The binder covers a patch of its target where a helix, several strands and the loops between them meet, so that exposed aromatic and aliphatic side chains lie among acidic and basic ones. The target is a nuclear transport factor 2 family protein from Sphingomonadaceae, and the binder is a helical minibinder of 73 residues. The structures and the binding effects described here were all computed, not measured, and would need experimental confirmation.

Target sequence: MSEDHILDRFFNSMQGCRTDIVRECLTEDAIVWHSFDRVAMTPDDVVKSWEAIAARYTETSVTDIRRQTTPTGFVQQHLFVVRAGDGPRKAWPVCVVVQIADGRIARLDEYIDLSGGFEPAEGDLVTPGL

Starting binder sequence: MTEEELNALKKQIIREFRAVLRNNPGISEEQAEELLRRANEVLDAVRPEMVNGDSLVLVRIPVFLQKLIDEAQ

Predicted starting complex, target first:
Amino acid sequence: MSEDHILDRFFNSMQGCRTDIVRECLTEDAIVWHSFDRVAMTPDDVVKSWEAIAARYTETSVTDIRRQTTPTGFVQQHLFVVRAGDGPRKAWPVCVVVQIADGRIARLDEYIDLSGGFEPAEGDLVTPGL
Amino acid sequence: MTEEELNALKKQIIREFRAVLRNNPGISEEQAEELLRRANEVLDAVRPEMVNGDSLVLVRIPVFLQKLIDEAQ
Repeated sequence: MSEDHILDRFFNSMQGCRTDIVRECLTEDAIVWHSFDRVAMTPDDVVKSWEAIAARYTETSVTDIRRQTTPTGFVQQHLFVVRAGDGPRKAWPVCVVVQIADGRIARLDEYIDLSGGFEPAEGDLVTPGL
Repeated sequence: MTEEELNALKKQIIREFRAVLRNNPGISEEQAEELLRRANEVLDAVRPEMVNGDSLVLVRIPVFLQKLIDEAQ
């Protein structure tokens, strides 16, 4: 799997809870914000979030990626897909607005449609480079 | 889960959070009431359809609550 893009490297770090990669992808003073709770998370908080995800789900991925360059970074739409053990997969549509500084994520604002969770079809599970 | 089951879970989460705040000497009573208000605001937005089956929102709530504690200290 190619992780040439900073966002792919960042989101793929959830699988296997690769917290060293999380810290490499974020600037030291980065803010990751979620519309759900409107809390500004530091890199340390993001590490705790990845740990919580890894404790619940054996499989995580970001699929169906649509990405646009902006003057200061990116906008990316995707599906966040999870699975616990051999249970059914579940997916949520997501949009992230990302600011880049020095080749790293300085700000990431996530808008997730938590009411829009669904069991993905086979075509929704195609992750480029797998 | 049903709406009734979800409401019971929300009450349990708030009871447990209140106990954690009460046992934390670094958090004033005024701070605790504000954190409970924010916790209830987020929980009030959780609908039964968000927790049908395996639910990301229930994974994120403990992380959010811990962040509230960390910010208060």

In the starting model, the binder's third helix ran across the centre of the patch. Binder L56 met target F80 and W92, V57 met F36 and L114, V59 met A52, R56 and Y57, and F64 met D37 and V39. Charged binder residues lay around them: R60 paired with target E110, K67 with D45, D70 with K48, and E41 on helix 2 with R38. The loop before helix 3 added M50 against L114 and S115, and D54, which formed a salt bridge with R56. Each variant below was compared with the current lead, which was at first this starting design.

The first variant carried the substitutions E41->K (helix 2) and S55->T (the loop before helix 3), and its predicted effect was negative. E41 had formed a salt bridge with target R38, whereas K41 placed a second positive charge near it. T55 gained a hydrogen bond to R56, but neighbouring D54 lost its salt bridge with that same residue. Charge repulsion at R38 probably contributed, though the pair does not separate the two substitutions. The starting design remained the lead.

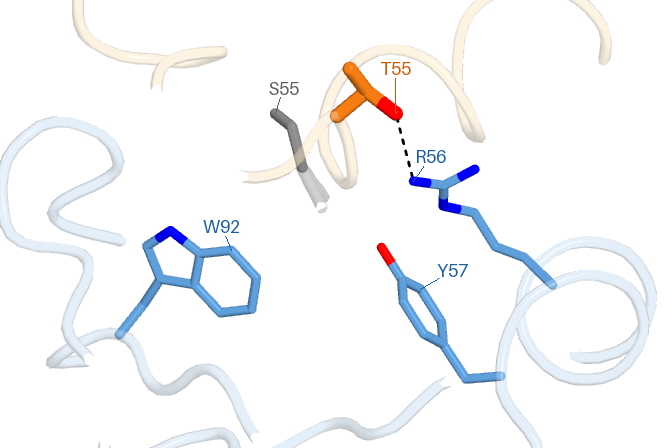
Binder S55->T near target R56, Y57 and W92, with the old side chain in gray, the new one in orange and the target's residues in blue. Here and below, any dashes link polar atoms that lie close in one sampled model; the text goes by what most predictions agree on, which may be fewer bonds.

The next variant combined P25->A with R60->F, and its predicted effect was positive. Residue 25 lies in a loop and had no steady target contact before or after. On helix 3, R60 gave up its salt bridge with target E110, and F60 lay against I53 instead. A plausible reason is that an aromatic ring suits the nonpolar side chains here better than a charged one, but the share due to P25->A is unknown. Both substitutions were carried forward.

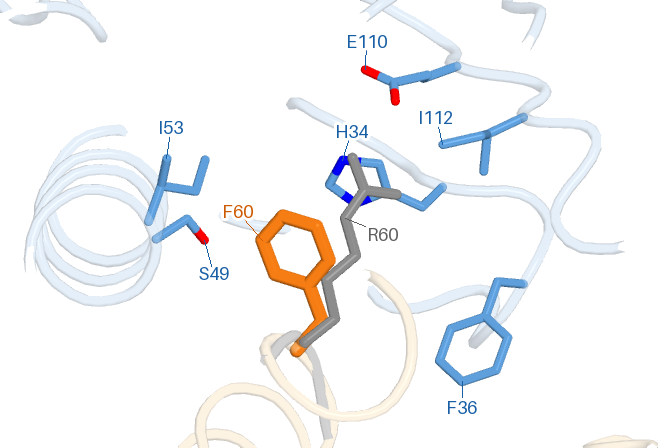
Binder R60->F among target H34, F36, S49, I53, E110 and I112.

A32->M on helix 2 and V57->Y on helix 3 were then tested together; the predicted effect was strongly negative. Residue 32 had no steady target contact in either form. Y57 still met F36 and L114, as V57 had, and K67 gained a hydrogen bond to the backbone of A40. These contacts do not explain the loss. The lead was unchanged.

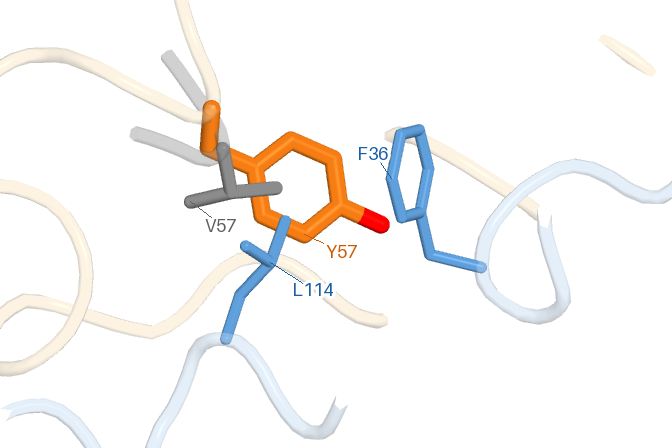
Binder V57->Y beside target F36 and L114, modelled together with A32->M.

With V59->I and D70->Y, both on helix 3, the variant was expected to hurt binding strongly. In the lead, V59 met A52, R56 and Y57, while D70 paired with K48 despite lying close to the like-charged D45. The complex was not modelled with confidence, so the new contacts cannot be read. Tyrosine cannot replace the negative charge opposite K48, which may be part of the reason. Neither substitution was kept.

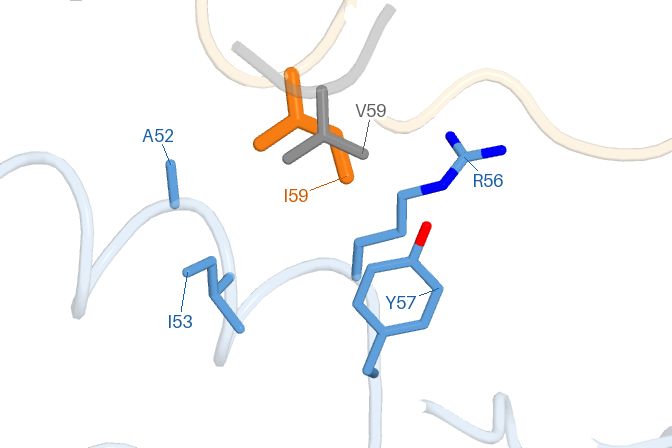
Binder V59->I near target A52, I53, R56 and Y57.

Another variant paired E34->D on helix 2 with V57->Y, and the predicted effect was strongly negative. E34 had made no steady contact with the target, and V57 had rested on F36 and L114. Here too the model gave no reliable placement, so the contacts offer no explanation. The lead stayed as it was.

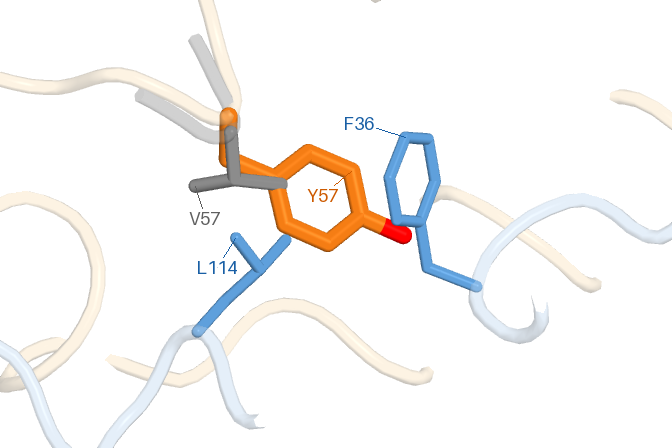
Binder V57->Y beside target F36 and L114, modelled together with E34->D.

M50->Q in the loop and V57->F on helix 3 came next, and together they were expected to hurt. Q50 kept the contacts of M50 with L114 and S115. F57 kept L114 but no longer met F36, which may account for some of the loss. Because the substitutions were made together, neither can be blamed alone, and the lead did not change.

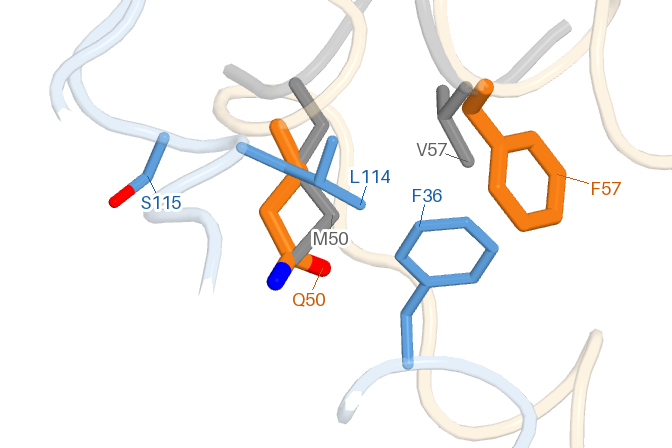
Binder M50->Q and V57->F near target F36, L114 and S115.

V57->Y was also tried by itself, and its predicted effect was negative. Tyrosine met the same two target residues as valine, F36 and L114, and K67 again gained its hydrogen bond to the backbone of A40. The listed contacts therefore do not show why it fared worse. This single substitution does indicate that Y57 was unfavourable on its own in this lead. V57 was retained.

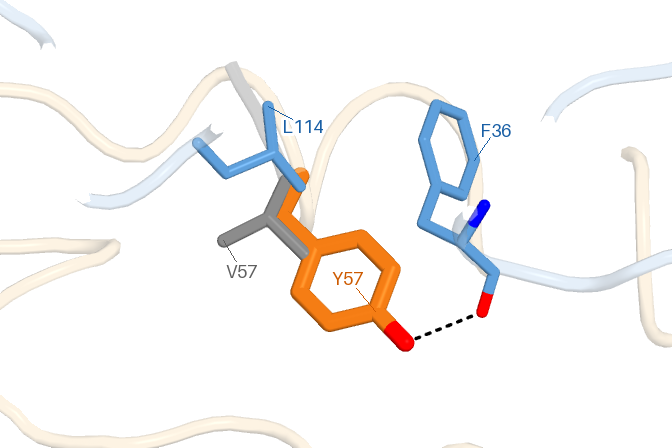
Binder V57->Y, as a single substitution, beside target F36 and L114.

In the variant with M50->E and F60->Y, the predicted effect was close to neutral. E50 made only light contact with K90, L114 and S115. Y60 reached more of the target than F60 had, meeting H34, F36, M41, S49 and I53, but V57 lost L114 and D70 lost its salt bridge with K48. Gains and losses may simply have offset each other. The lead was kept.

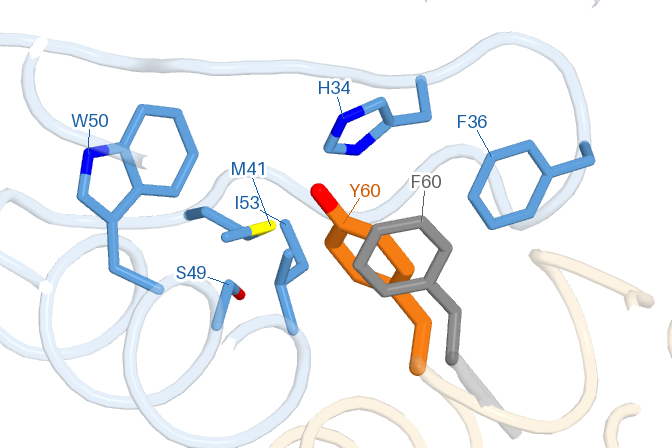
Binder F60->Y among target H34, F36, M41, S49, W50 and I53.

M50->F and V57->A made up the following variant, for which the predicted effect was strongly negative. F50 kept S115 but lost L114. A57 made only light contact with L114 and none with F36, and D70 again lost its pairing with K48. Alanine is probably too small to fill the space valine had occupied, although the share due to F50 remains open. The lead held.

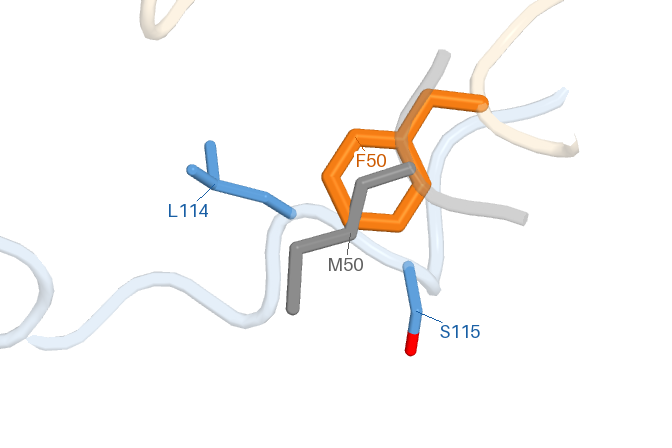
Binder M50->F near target L114 and S115.

L56->V, a single substitution at the start of helix 3, was expected to help. V56 kept the contacts of L56 with F80 and W92. Nearby, V59 gained contact with I53, and K67 gained a hydrogen bond to the backbone of A40. The smaller side chain may let the helix settle more closely, but this is only an inference. V56 joined the current lead.

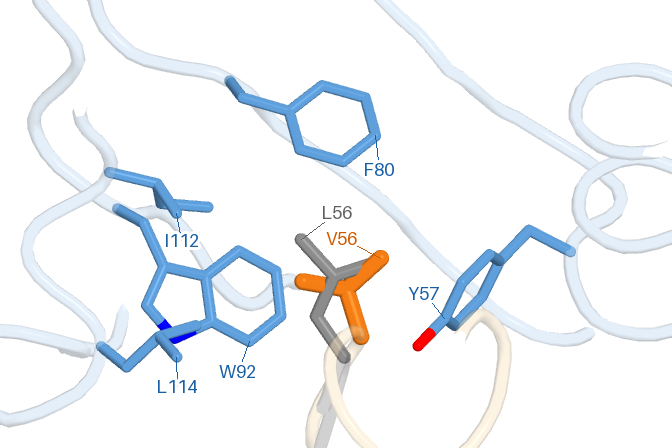
Binder L56->V near target Y57, F80, W92, I112 and L114.

When M50->W and V57->W were introduced together, the predicted effect was negative. W50 still met L114 and S115, and W57 met F36 as well as the L114 already touched by V57. Nothing was lost among the listed contacts, so they do not explain the result. Both positions returned to the residues of the lead.

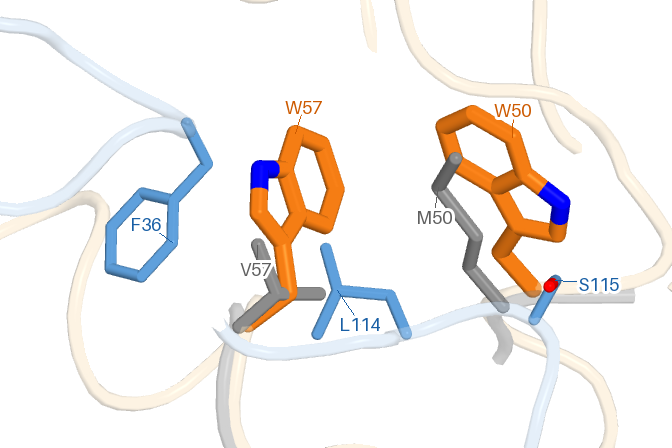
Binder M50->W and V57->W near target F36, L114 and S115.

S55->T was next made alone, and the predicted effect was strongly negative. T55 made the same light contact with Y57 and W92 as serine had. The changes lay elsewhere: the backbone of D54 lost its hydrogen bond to K90, and D70 lost its salt bridge with K48. The added methyl group may have disturbed this tight loop. S55 was kept.

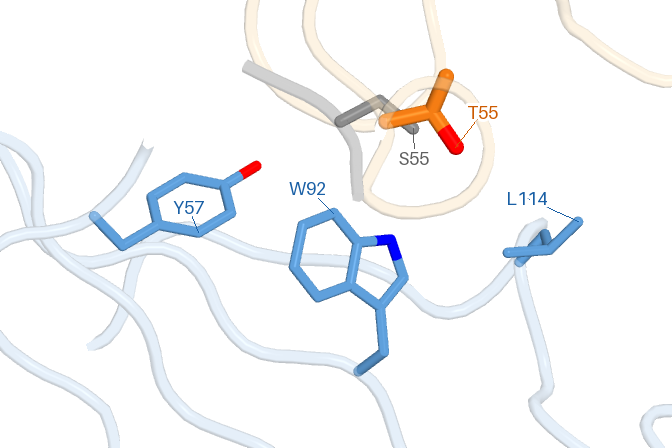
Binder S55->T, as a single substitution, near target Y57, W92 and L114.

On helix 2, E41->D and V42->L were combined, and the variant was expected to hurt. D41 made no steady contact, so the salt bridge between E41 and target R38 was gone. L42 still lay against D37, as V42 had. Aspartate has the same charge as glutamate but is shorter, which may have put R38 out of reach. The lead was unchanged.

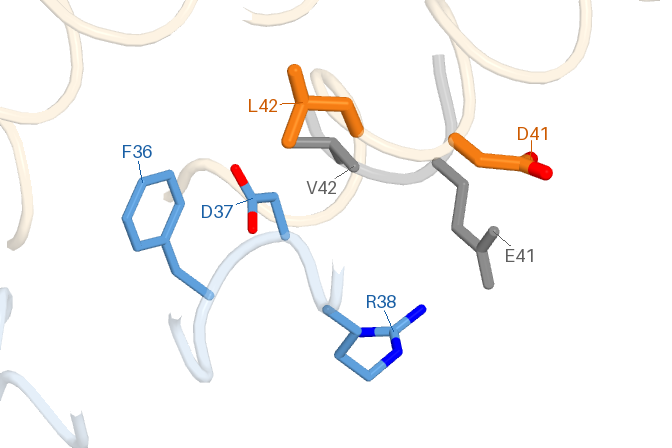
Binder V42->L and E41->D near target F36, D37 and R38.

V63->I and F64->I, neighbours on helix 3, together had a strongly negative predicted effect. I63 packed against S49, where V63 had made only light contacts. I64 met F36 and D37 but lost V39. In addition, V42 lost D37, F60 lost F36, and K67 lost its hydrogen bond to the backbone of A40. These scattered losses may outweigh the local gains, and neither isoleucine was carried forward.

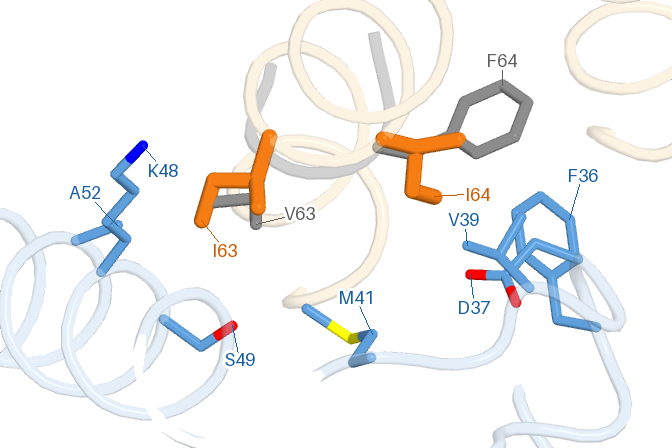
Binder V63->I and F64->I among target F36, D37, V39, M41, K48, S49 and A52.

F64->Q was examined alone, and its predicted effect was strongly negative. Q64 formed a hydrogen bond to D37 and stayed against it, but contact with V39 was lost, along with the salt bridge from E41 to R38. A neutral polar group probably did not repay the nonpolar surface given up by phenylalanine. F64 remained in the lead.

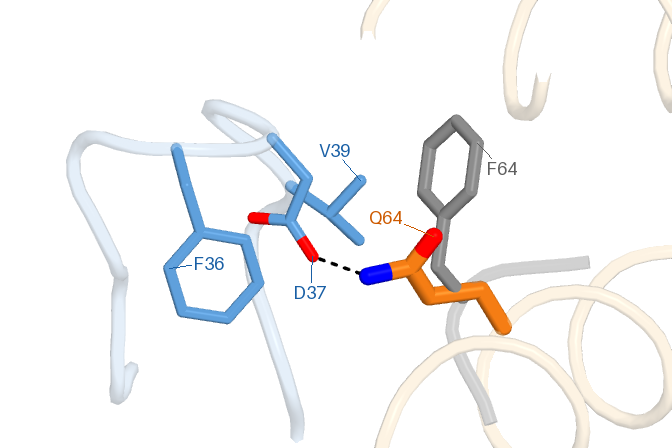
Binder F64->Q near target F36, D37 and V39.

V57->W was likewise isolated, and the predicted effect was neutral. W57 met F36 in addition to L114, and F60 gained contact with H34, yet the extra contacts brought no clear benefit. Since W57 alone was tolerated in this same lead, the penalty seen when it was paired with M50->W probably came largely from W50 or from the combination. V57 stayed in place.

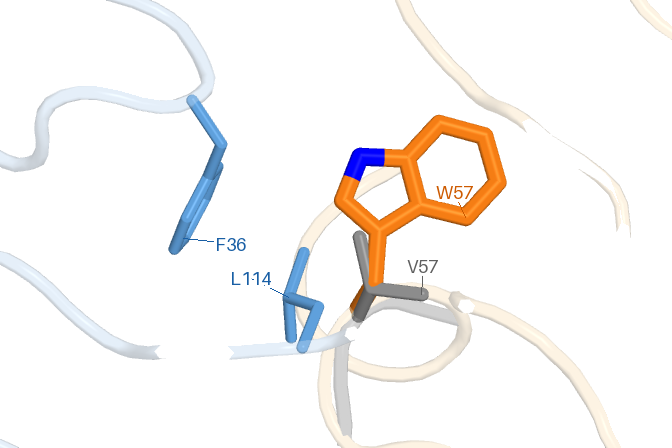
Binder V57->W, as a single substitution, beside target F36 and L114.

E41->K and E49->Q formed the next pair, with a strongly negative predicted effect. K41 lost the salt bridge with R38, and Q49 met L114 instead of S115. Within the loop, V51 gained K90, G117 and F118, but M50 lost L114, the backbone of N52 lost its hydrogen bond to K90, and D54 no longer lay against Y57. Removing two negative charges may have weakened the fit with nearby basic residues, though the pair leaves their shares unresolved. Neither was kept.

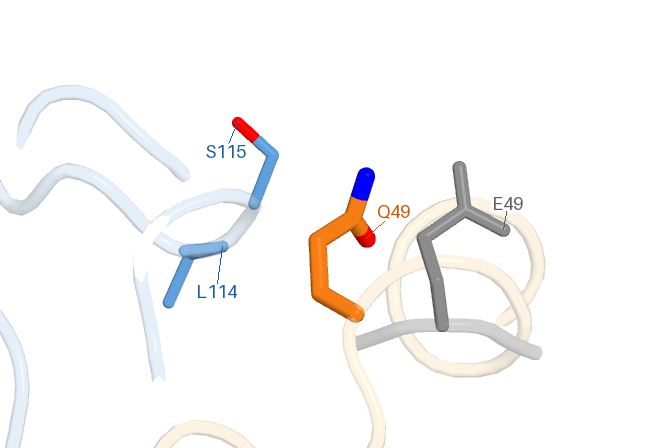
Binder E49->Q near target L114 and S115.

For F60->W and F64->K on helix 3, the predicted effect was positive. F60 had met F36 and I53; W60 met H34, F36 and I112 and formed a hydrogen bond to S49. K64 gave up V39 but formed a salt bridge with D37 and a hydrogen bond to H34. The gains came despite the loss of the salt bridge from E41 to R38. Opposite charge at D37 is a likely contributor, but the two substitutions were not separated. Both entered the lead.

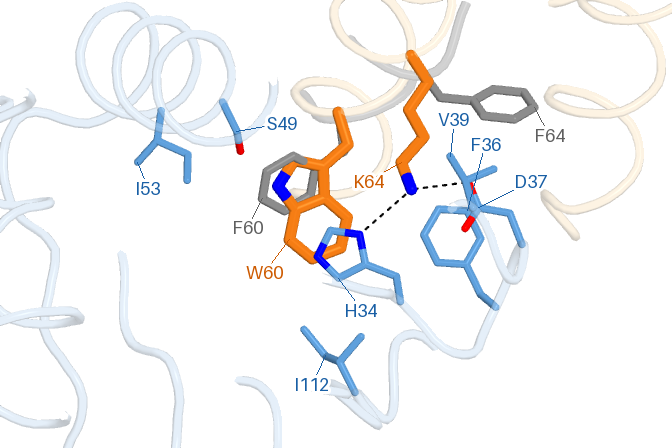
Binder F60->W and F64->K among target H34, F36, D37, V39, S49, I53 and I112.

Finally, E49->D and S55->D were placed together in the loop, and the variant was expected to hurt. D49 kept S115 and added a hydrogen bond to it, while D55 formed a salt bridge with K90. However, D54 lost its side-chain contacts with Y57 and its backbone hydrogen bond to K90. The new charge pair may not have made up for that disruption. The lead stood.

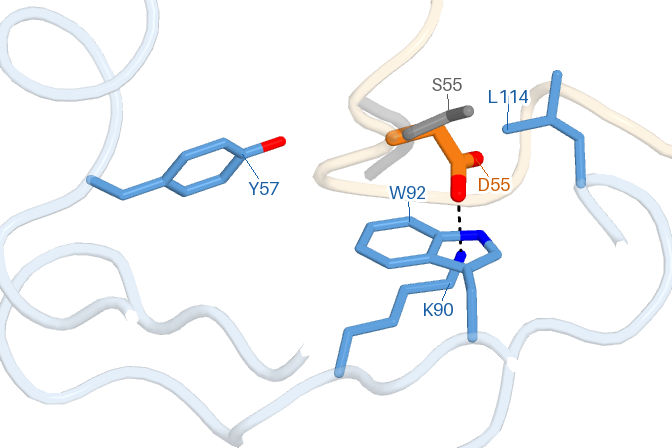
Binder S55->D near target Y57, K90, W92 and L114.

The best design overall was therefore the one carrying P25->A, L56->V, R60->W and F64->K relative to the start, and its predicted effect against the starting design was strongly positive.

Final binder sequence: MTEEELNALKKQIIREFRAVLRNNAGISEEQAEELLRRANEVLDAVRPEMVNGDSVVLVWIPVKLQKLIDEAQ

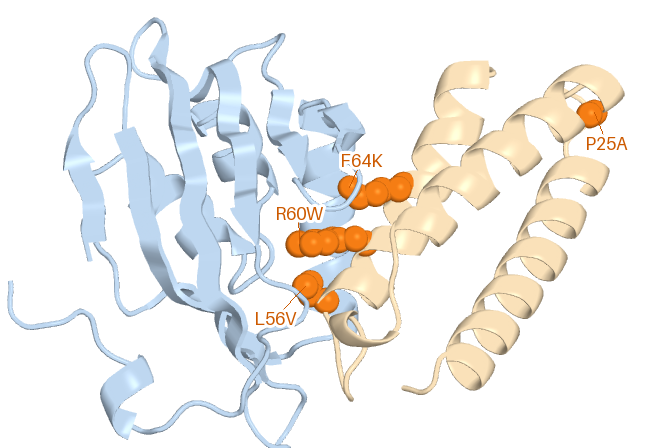
The whole final complex, with the target in pale blue, the binder in pale orange and the side chains that differ from the start shown as orange spheres.

Taken together, the predictions favor a binder whose third helix presents mostly nonpolar side chains to the centre of this patch and charged ones towards its edge. At position 60, a large aromatic residue is favored near target H34, F36 and I112; phenylalanine and then tryptophan appeared in improved designs, though each arrived with another substitution. At 56, valine is favored over leucine against F80 and W92, and this rests on a single change. At 57, valine suits F36 and L114: tryptophan was neutral, tyrosine was unfavourable, and alanine fared badly in a pair.

Position 64 faces D37, where lysine is favored alongside W60, while glutamine alone was strongly unfavourable. K67 opposite D45 and D70 opposite K48 also place opposite charges together in the final model; K67 was never varied, and D70 was changed only in a pair. V59 is best kept against A52, I53, R56 and Y57, although its one replacement was likewise tested in a pair.

The loop before helix 3 calls for restraint. Serine is favored at 55, since threonine alone was strongly unfavourable and aspartate did poorly in a pair. D54 is worth preserving for its contacts with R56, Y57 and K90. Methionine at 50 and glutamate at 49 remain the safer choices, as no replacement improved the predictions, but all were tested in combination. Glutamate at 41 is less certain: variants replacing it fared worse, yet the final model does without its salt bridge to R38. The main things to avoid are bulk or new charge in the tight loop, a neutral polar side chain facing D37, and the assumption that more contacts mean stronger predicted binding.